The starting design is an antibody Fv directed at a DUF1492 domain-containing protein from Lachnoanaerobaculum. Structures and effects on binding are all computed, and none has been measured.

Target sequence: MNSAKAELMEVRRLCLKIYQLTREKEALLGITKKTSSNERVQTSAGNGGIEAVVVERERIQKNIDKTVSLYMNKRQQIIDRIHRTDKEAYIQVLYKRYIEGKKYEEMKREMHYEVSYLKKLHGKALNAYTNVMDKE

Starting design: VH: QVQLVQSGSELKKPGASVKVSCKASGYTSTNDYIHWVRQAPGQGLEWMGWIYIETDYPTYADDFKGRFVFSLDTSVSTAYLQISSLKAEDTAVYYCARGKNQAFLLAYWGQGTLVTVSS VL: DIVMTQSPLSLPVTPGEPASISCKSSQSLGQPYIPLQYLAWYLQKPGQSPQLLIYWASRRASGVPDRFSGSGSGTDFTLKISRVEAEDVGVYYCKQFLYLPAFGQGTKLEIK

Computed backbone of the complex, before any changes:
């Protein structure tokens, strides 16, 4: 994998991690709400189950906050490097592809270029991005 | 804990240059940005751009490409804004600002430096 | 470039009454799969530097009183003050941080 593409994809990986953690936290909220609504007297399992769910939700929230910070720091680096490619066409294609997460067909409609040209432009933009990374 | 202390006000004539300083104190990371923001008298805030501390590489908003130069002296933890060929419309308060835990969230601001350009 | 448009530009209020400020962006400040909006609010009190009030559209910064609240998504955002106090006077700015930052024009809140 091209090292520039690997870096640009890292922000998308962090984005998906935030999404997954958020879904896990929401699933635990459903458990807490369900237990609260349908509570029965528990003789052996004890009330520690509800307290453990609350603690686990807090642990997940801390992981979300940490991952959001990593995501924003990486994203700022990527935006900075995209602008240092210093050609409007490169900046636009890298933004749409990696920051906005758009597919080539969406980019065709918005940029008014054929997909084959967008693929060539994308390759040139990745080379420019690589040169920015190498100069660091 | 981060503090940004800027240099004092400046009175300049058109055509001159000015260099505003912004000294950071407290814990400072090189994986961070110093932002510059302009506010003309009676006007709103304008983001001018940023400089990445680790690489000393500036990025400028379109309206500020040209006469405005950001630089750093990391040996004294100081960022600089230099404005050349001063014009009357450059009269403004210039702020430096920095994030905290999340980039772009400008949590720490300098006190501002008034630059006055008049004949 | 994302254009940020605030309304009203001037907002006179009576102390103890609520205030509401609108901010509209020229494009969505949300992203797919991220449950966050790339919008912040700042207050600049008279003679002072700006201070961060709200980030991620609805999160209060440290030390900001509960009477301040932010809401909205996509292109439409609102800052509300439930009971205006004298120390709340100043100019309120929204700012997008989705790409290179941009501020709104500001809303001057004044006591009647």
């Amino acid at each position: 994998m091209n090292s520039a593409k690997a870096e640009l994809m890292e922000v998308r990986r962090l984005c998906l991690k935030i999404y997954q953690l958020t879904r896990e936290k929401e699933a635990l909220l459903g458990i807490t709400k369900k237990t609260s609504s349908n509570e029965r007297v528990q003789t052996s399992a004890g009330n520690g189950g509800i307290e453990a769910v609350v603690v686990e939700r807090e642990r997940i929230q801390k992981n979300i906050d940490k991952t959001v910070s990593l995501y924003m720091n990486k994203r700022q680096q990527i935006i900075d490097r995209i602008h240092r490619t210093d050609k409007e066409a490169y900046i636009q294609v890298l933004y749409k592809r990696y920051i906005e997460g758009k597919k080539y067909e969406e980019m065709k409609r918005e940029m008014h270029y054929e997909v084959s040209y967008l693929k060539k432009l994308h390759g040139k933009a990745l080379n420019a991005y690589t040169n920015v990374m190498d100069k660091e | 804990q981060v503090q940004l202390v800027q240099s004092g006000s400046e009175l300049k004539k058109p055509g001159a240059s000015v260099k505003v300083s912004c000294k950071a104190s407290g814990y400072t990371s090189t994986n961070d940005y110093i932002h510059w923001v302009r506010q003309a008298p009676g006007q709103g805030l304008e983001w001018m751009g940023w400089i990445y501390i680790e690489t000393d590489y500036p990025t400028y908003a379109d309206d500020f490409k040209g006469r405005f130069v950001f630089s750093l002296d990391t040996s004294v933890s100081t960022a600089y804004l230099q404005i050349s060929s001063l014009k009357a419309e450059d009269t403004a308060v210039y702020y430096c600002a920095r994030g905290k835990n999340q980039a772009f969230l400008l949590a720490y601001w300098g006190q501002g430096t008034l630059v006055t350009v008049s004949s | 470039d994302i254009v940020m448009t605030q309304s009203p530009l001037s907002l006179p209020v009576t102390p103890g009454e609520p205030a509401s400020i609108s901010c509209k962006s020229s494009q969505s400040l949300g992203q797919p799969y991220i449950p966050l909006q790339y919008l912040a609010w700042y207050l600049q009190k008279p003679g002072q530097s700006p201070q961060l009030l709200i980030y991620w559209a609805s999160r209060r910064a440290s030390g900001v009183p509960d009477r301040f609240s932010g809401s909205g998504s996509g292109t439409d955002f609102t800052l509300k003050i439930s009971r205006v106090e004298a120390e709340d006077v100043g100019v309120y700015y929204c700012k997008q941080f989705l790409y290179l930052p941009a501020f709104g024009q500001g809303t001057k809140l004044e006591i009647k």

Binder residues carry the prefix H: (heavy chain) or L: (light chain), and target residues carry none. Numbering runs sequentially along each chain rather than following an antibody scheme.

The Fv sits on a largely helical surface. CDR-L1 covers Cys15, Ile18, Tyr19, Thr22 and Tyr71, while CDR-L3 reaches Arg75, His83, Tyr95, Ile99 and Glu100. The heavy-chain loops gather around Gln76, Ile79 and Asp80. Each step tests a substitution in the template, the best design up to that point.

## Step 1: L:Y33L

L:Y33L leaves predicted binding about the same. In CDR-L1, L:Tyr33 rests against Tyr19, whereas leucine lies against Leu16. One hydrophobic contact appears to compensate for the other, and the template is retained.

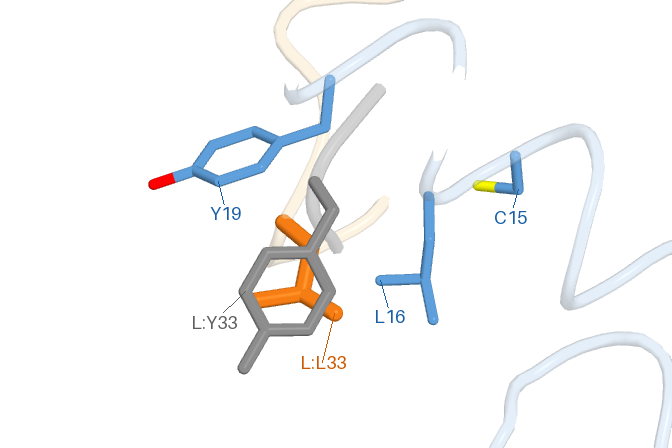
L:Y33L near Cys15, Leu16 and Tyr19, with the old side chain in gray, the new one in orange and target residues in blue. Throughout, dashed lines are the polar contacts of just the one model drawn; the text goes by what most predictions agree on, which may be fewer bonds.

## Step 2: L:Y99H

L:Y99H is predicted to impair binding and is dropped. L:Tyr99 in CDR-L3 packs against Tyr95, Ile99 and Glu100 and hydrogen-bonds to Glu100. Histidine contacts only Tyr95, and its new hydrogen bond there apparently cannot make up for the shorter reach.

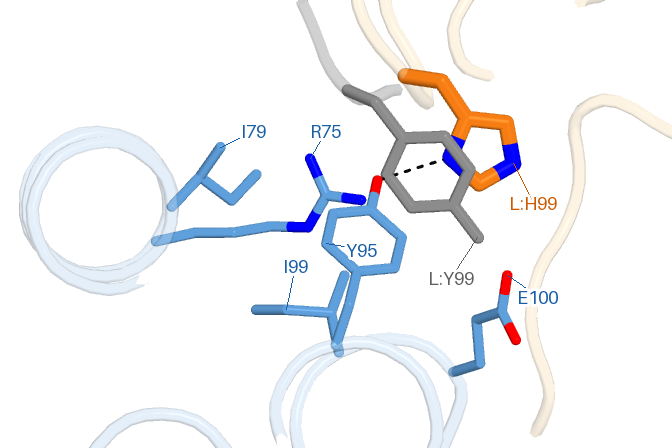
L:Y99H with Arg75, Ile79, Tyr95, Ile99 and Glu100.

## Step 3: H:T59Y

H:T59Y makes no appreciable difference to the prediction and is not adopted. This CDR-H2 position exchanges a hydrogen bond to Asp80 for ring packing against His83, while L:Ile34 loses contact with Tyr71. The gain and losses seem to balance.

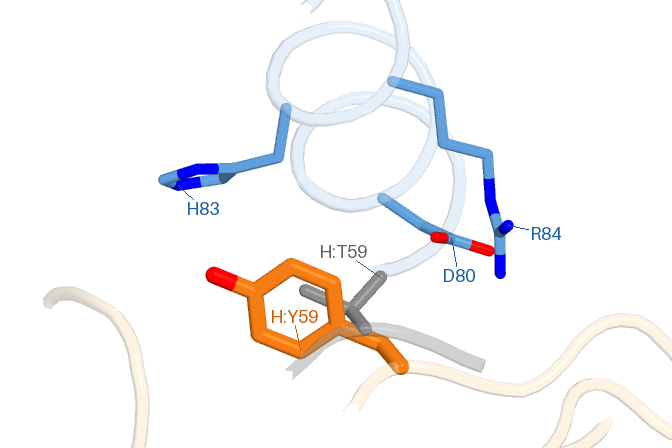
H:T59Y beside Asp80, His83 and Arg84.

## Step 4: L:Y99T

With L:Y99T, predicted affinity is lower, so the tyrosine stays. Threonine still touches Tyr95 but reaches neither Ile99 nor Glu100, and L:Trp56 parts from Val68. Like histidine, it is probably too short to span this site.

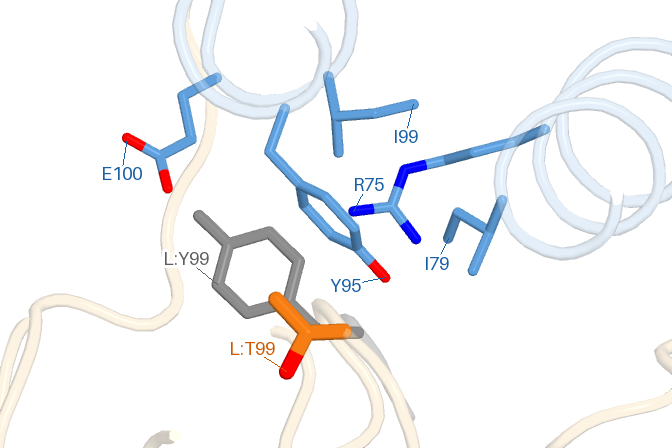
L:Y99T with Arg75, Ile79, Tyr95, Ile99 and Glu100.

## Step 5: L:Q31F

L:Q31F comes out level in the prediction and is set aside. L:Gln31 in CDR-L1 only grazes Arg75, Ile99 and Glu100, whereas phenylalanine packs against Glu100. L:Pro35 gains contact with Ile18, and the L:Phe97 backbone hydrogen-bonds to Arg75. Those additions may be offset by the loss of packing between L:Tyr38 and Met72 and between L:Tyr99 and Ile99.

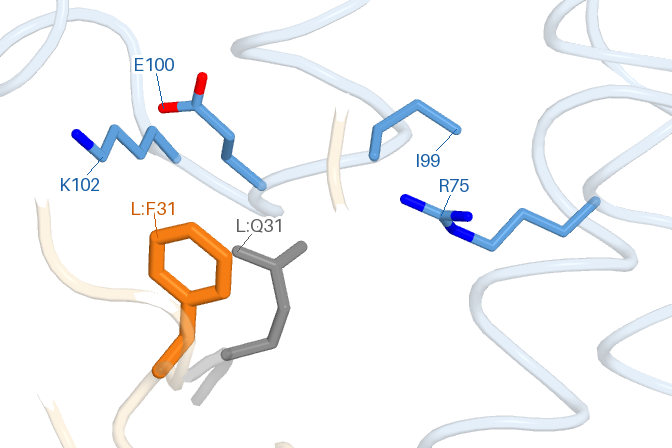
L:Q31F near Arg75, Ile99, Glu100 and Lys102.

## Step 6: H:F104L

Predicted affinity is essentially unchanged by H:F104L, and the template stands. H:Phe104 in CDR-H3 lies against Gln76 and Ile79. Leucine keeps only the Gln76 contact, and L:Tyr38 loses Met72. The aromatic ring therefore seems to contribute little.

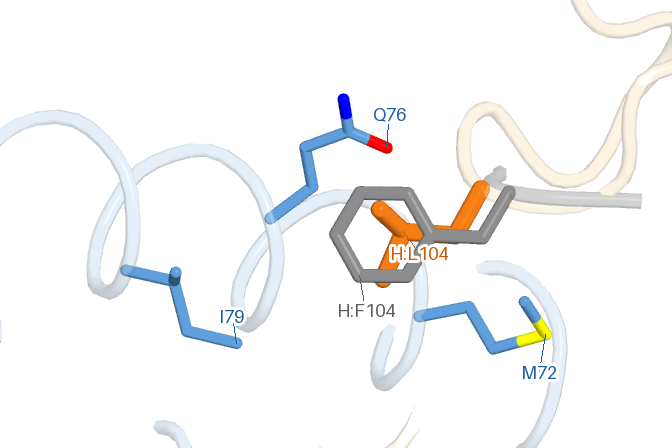
H:F104L with Met72, Gln76 and Ile79.

## Step 7: L:Y99E

L:Y99E is a poorer predicted binder and is discarded. The variant cannot be placed reliably on the target, so its contacts are unknown. Plausibly, it suffers both from removing the ring that spans Tyr95 and Ile99 and from bringing a negative charge toward Glu100.

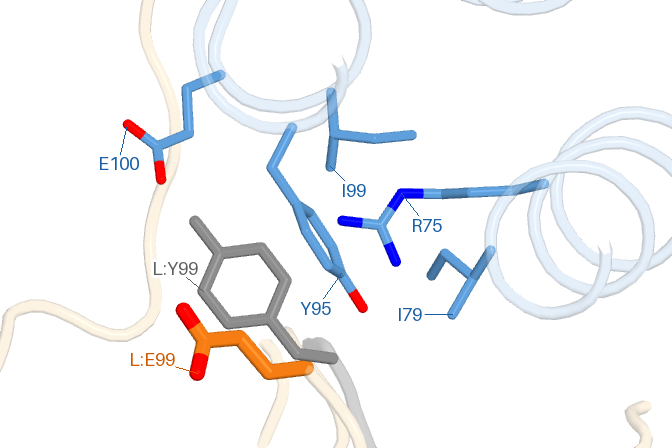
L:Y99E laid onto the earlier design's pose, with Arg75, Ile79, Tyr95, Ile99 and Glu100.

## Step 8: H:W50Y

H:W50Y has little predicted effect and is not carried forward. Like the tryptophan in this CDR-H2 position, tyrosine packs against Asp80 and hydrogen-bonds to it. It gives up Ile79, and H:Thr59 loses its own bond to Asp80, but an aromatic hydrogen-bond donor of either size appears adequate.

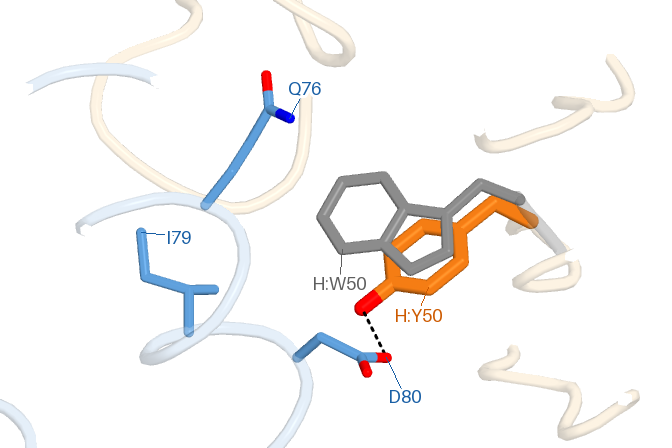
H:W50Y beside Gln76, Ile79 and Asp80.

## Step 9: L:I34F

L:I34F is predicted to improve binding and becomes the template. Both side chains sit in CDR-L1 against Cys15, Ile18 and Tyr71, and neighboring L:Pro35 now also packs against Ile18. The larger, flat ring probably fills this hydrophobic patch more completely than isoleucine does.

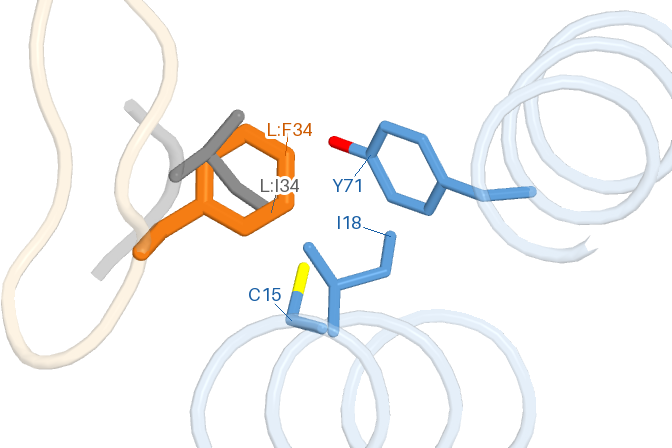
L:I34F against Cys15, Ile18 and Tyr71.

## Step 10: L:Q31D

L:Q31D comes out behind in the prediction, and the glutamine is kept. In the current template, L:Gln31 brushes Arg12, Ile99 and Glu100. Aspartate instead hydrogen-bonds to Tyr71, and L:Tyr33 shifts from Tyr19 to Cys15. Across the interface, H:Trp50 loses Ile79 and H:Ala103 loses Gln76, suggesting that the new bond comes at the expense of the overall fit.

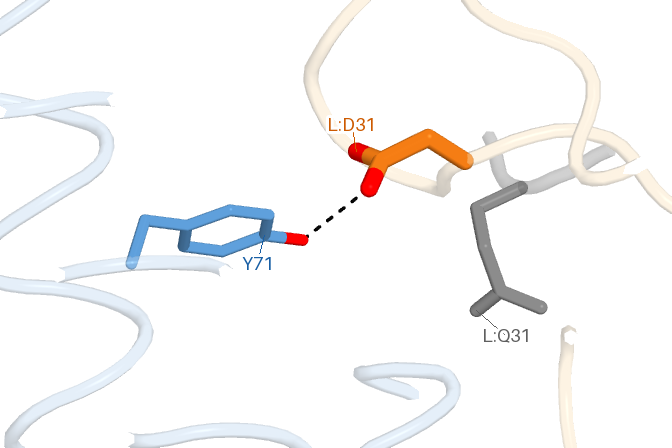
L:Q31D with Tyr71, the old binder laid onto the new pose.

## Step 11: H:Y57T

H:Y57T brings neither a predicted gain nor a loss, leaving the template as it is. Threonine packs against Arg84 just as the tyrosine does, so this CDR-H2 contact does not seem to need a ring.

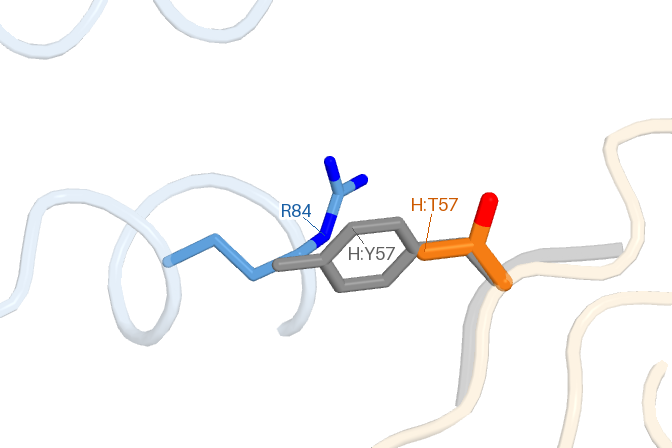
H:Y57T with Arg84, the old binder laid onto the new pose.

## Step 12: L:P35Y

L:P35Y causes a large predicted loss and is rejected. L:Pro35 nestles against Ile18 and Thr22, whereas tyrosine finds no stable contact with the target, and L:Tyr33 loses Tyr19. Proline restricts the backbone, so it may shape CDR-L1 as well as supplying compact packing.

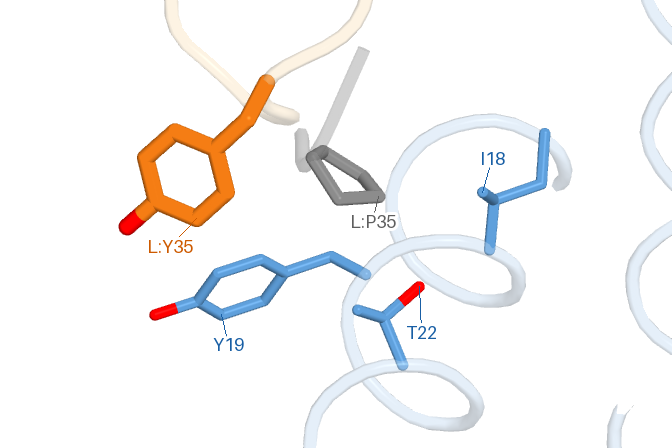
L:P35Y near Ile18, Tyr19 and Thr22.

## Step 13: L:L100Y

L:L100Y is predicted to bind about as well as the template and is not taken up. In CDR-L3, tyrosine preserves the leucine's contact with His83 and extends to Ile79. However, H:Trp50 and H:Phe104 both lose Ile79, and L:Tyr38 stops packing against Tyr71. The extra bulk seems merely to redistribute contacts.

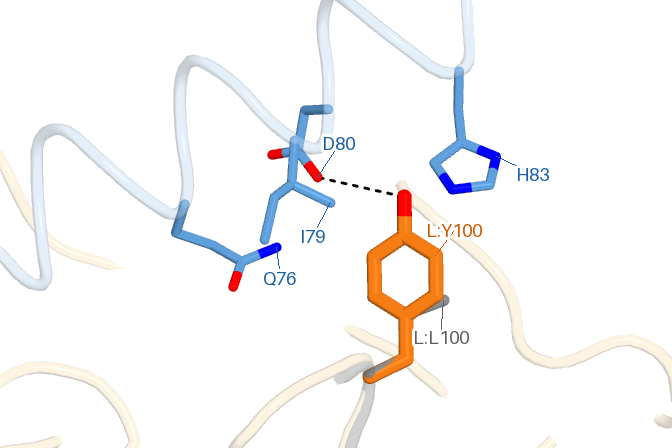
L:L100Y with Gln76, Ile79, Asp80 and His83, the old binder laid onto the new pose.

## Step 14: H:Y52N

H:Y52N is a better predicted binder and joins L:I34F in the template. H:Tyr52 in CDR-H2 makes only glancing contact with Gln77 and Asp80. The smaller asparagine hydrogen-bonds to Asp80, its amide being a natural donor to a carboxylate. This likely outweighs the loss of packing between L:Tyr38 and Tyr71.

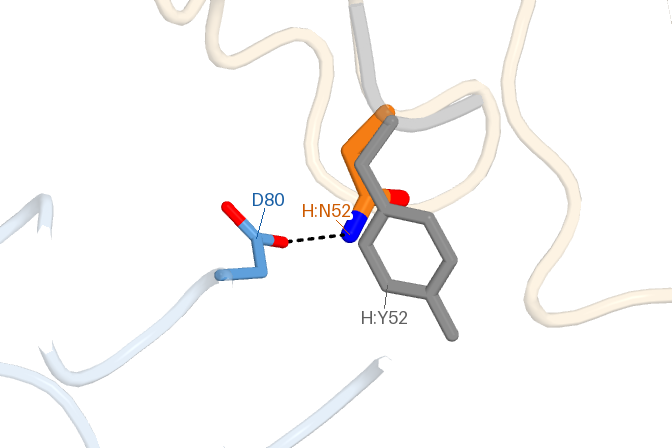
H:Y52N with Asp80, the old binder laid onto the new pose.

## Step 15: H:Y33D

Predicted affinity is far lower with H:Y33D, which is dropped. H:Tyr33 in CDR-H1 packs against Asp80 and hydrogen-bonds to it. Aspartate replaces these interactions with a nearby like charge, and repulsion probably compounds their loss. H:Tyr57 gains a hydrogen bond to Asp86, but H:Thr55 separates from Glu136, H:Phe104 from Gln76 and L:Phe97 from Met72.

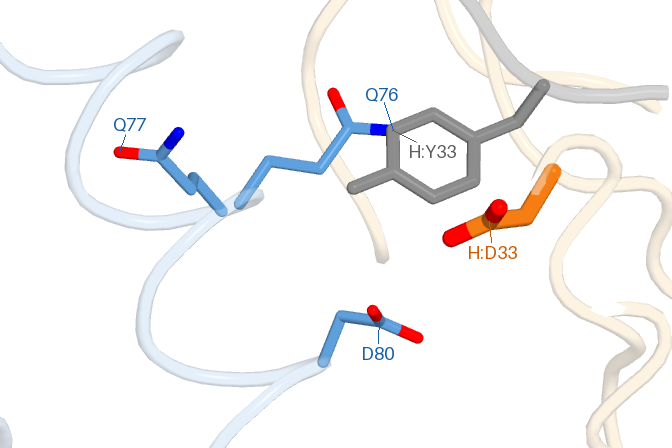
H:Y33D beside Gln76, Gln77 and Asp80.

## Step 16: H:F104N

H:F104N comes out ahead in the prediction and is adopted. Asparagine trades the ring's packing against Gln76 and Ile79 for a hydrogen bond to Gln76. H:Trp50 also gains packing against Gln76, while L:Phe97 loses Met72. Because leucine here was neutral in an earlier template, the benefit probably comes from pairing the amides rather than simply from a smaller side chain.

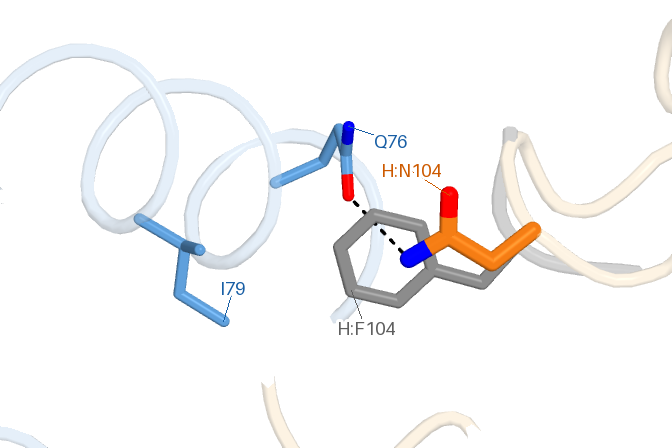
H:F104N with Gln76 and Ile79.

## The resulting design

The best design combines L:I34F + H:Y52N + H:F104N. It is a far better predicted binder than the starting Fv, and its interface is modelled with confidence.

Final design: VH: QVQLVQSGSELKKPGASVKVSCKASGYTSTNDYIHWVRQAPGQGLEWMGWINIETDYPTYADDFKGRFVFSLDTSVSTAYLQISSLKAEDTAVYYCARGKNQANLLAYWGQGTLVTVSS VL: DIVMTQSPLSLPVTPGEPASISCKSSQSLGQPYFPLQYLAWYLQKPGQSPQLLIYWASRRASGVPDRFSGSGSGTDFTLKISRVEAEDVGVYYCKQFLYLPAFGQGTKLEIK

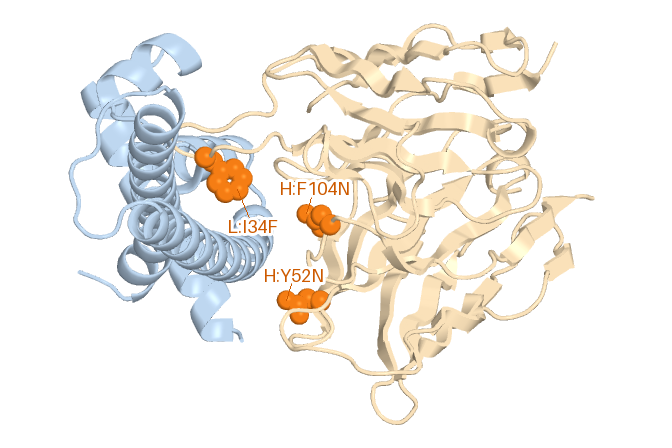
The whole final complex, with the target in pale blue, the binder in pale orange and side chains that differ from the start as orange spheres.

## What the predictions favor

At Asp80 and Gln76, the predictions favor neutral hydrogen-bonding partners. H:Tyr33 and H:Asn52 bond to Asp80, and H:Asn104 bonds to Gln76. At the hydrophobic patch of Cys15, Ile18 and Tyr71, they favor the aromatic L:Phe34, with the compact L:Pro35 beside it. Across Tyr95, Ile99 and Glu100, they favor L:Tyr99, whose ring packs while its hydroxyl can bond to the glutamate. Between these regions, L:Gln31, L:Tyr38 and the L:Leu98 backbone hydrogen-bond to Arg75 in the final model.

The substitutions tried at L:Tyr33, L:Leu100, H:Trp50, H:Tyr57 and H:Thr59 are tolerated but offer no predicted gain. The changes to avoid are shorter replacements for L:Tyr99, a bulky ring in place of L:Pro35, and acidic side chains at H:Tyr33, L:Gln31 or L:Tyr99, which lie near the target's Asp80 or Glu100.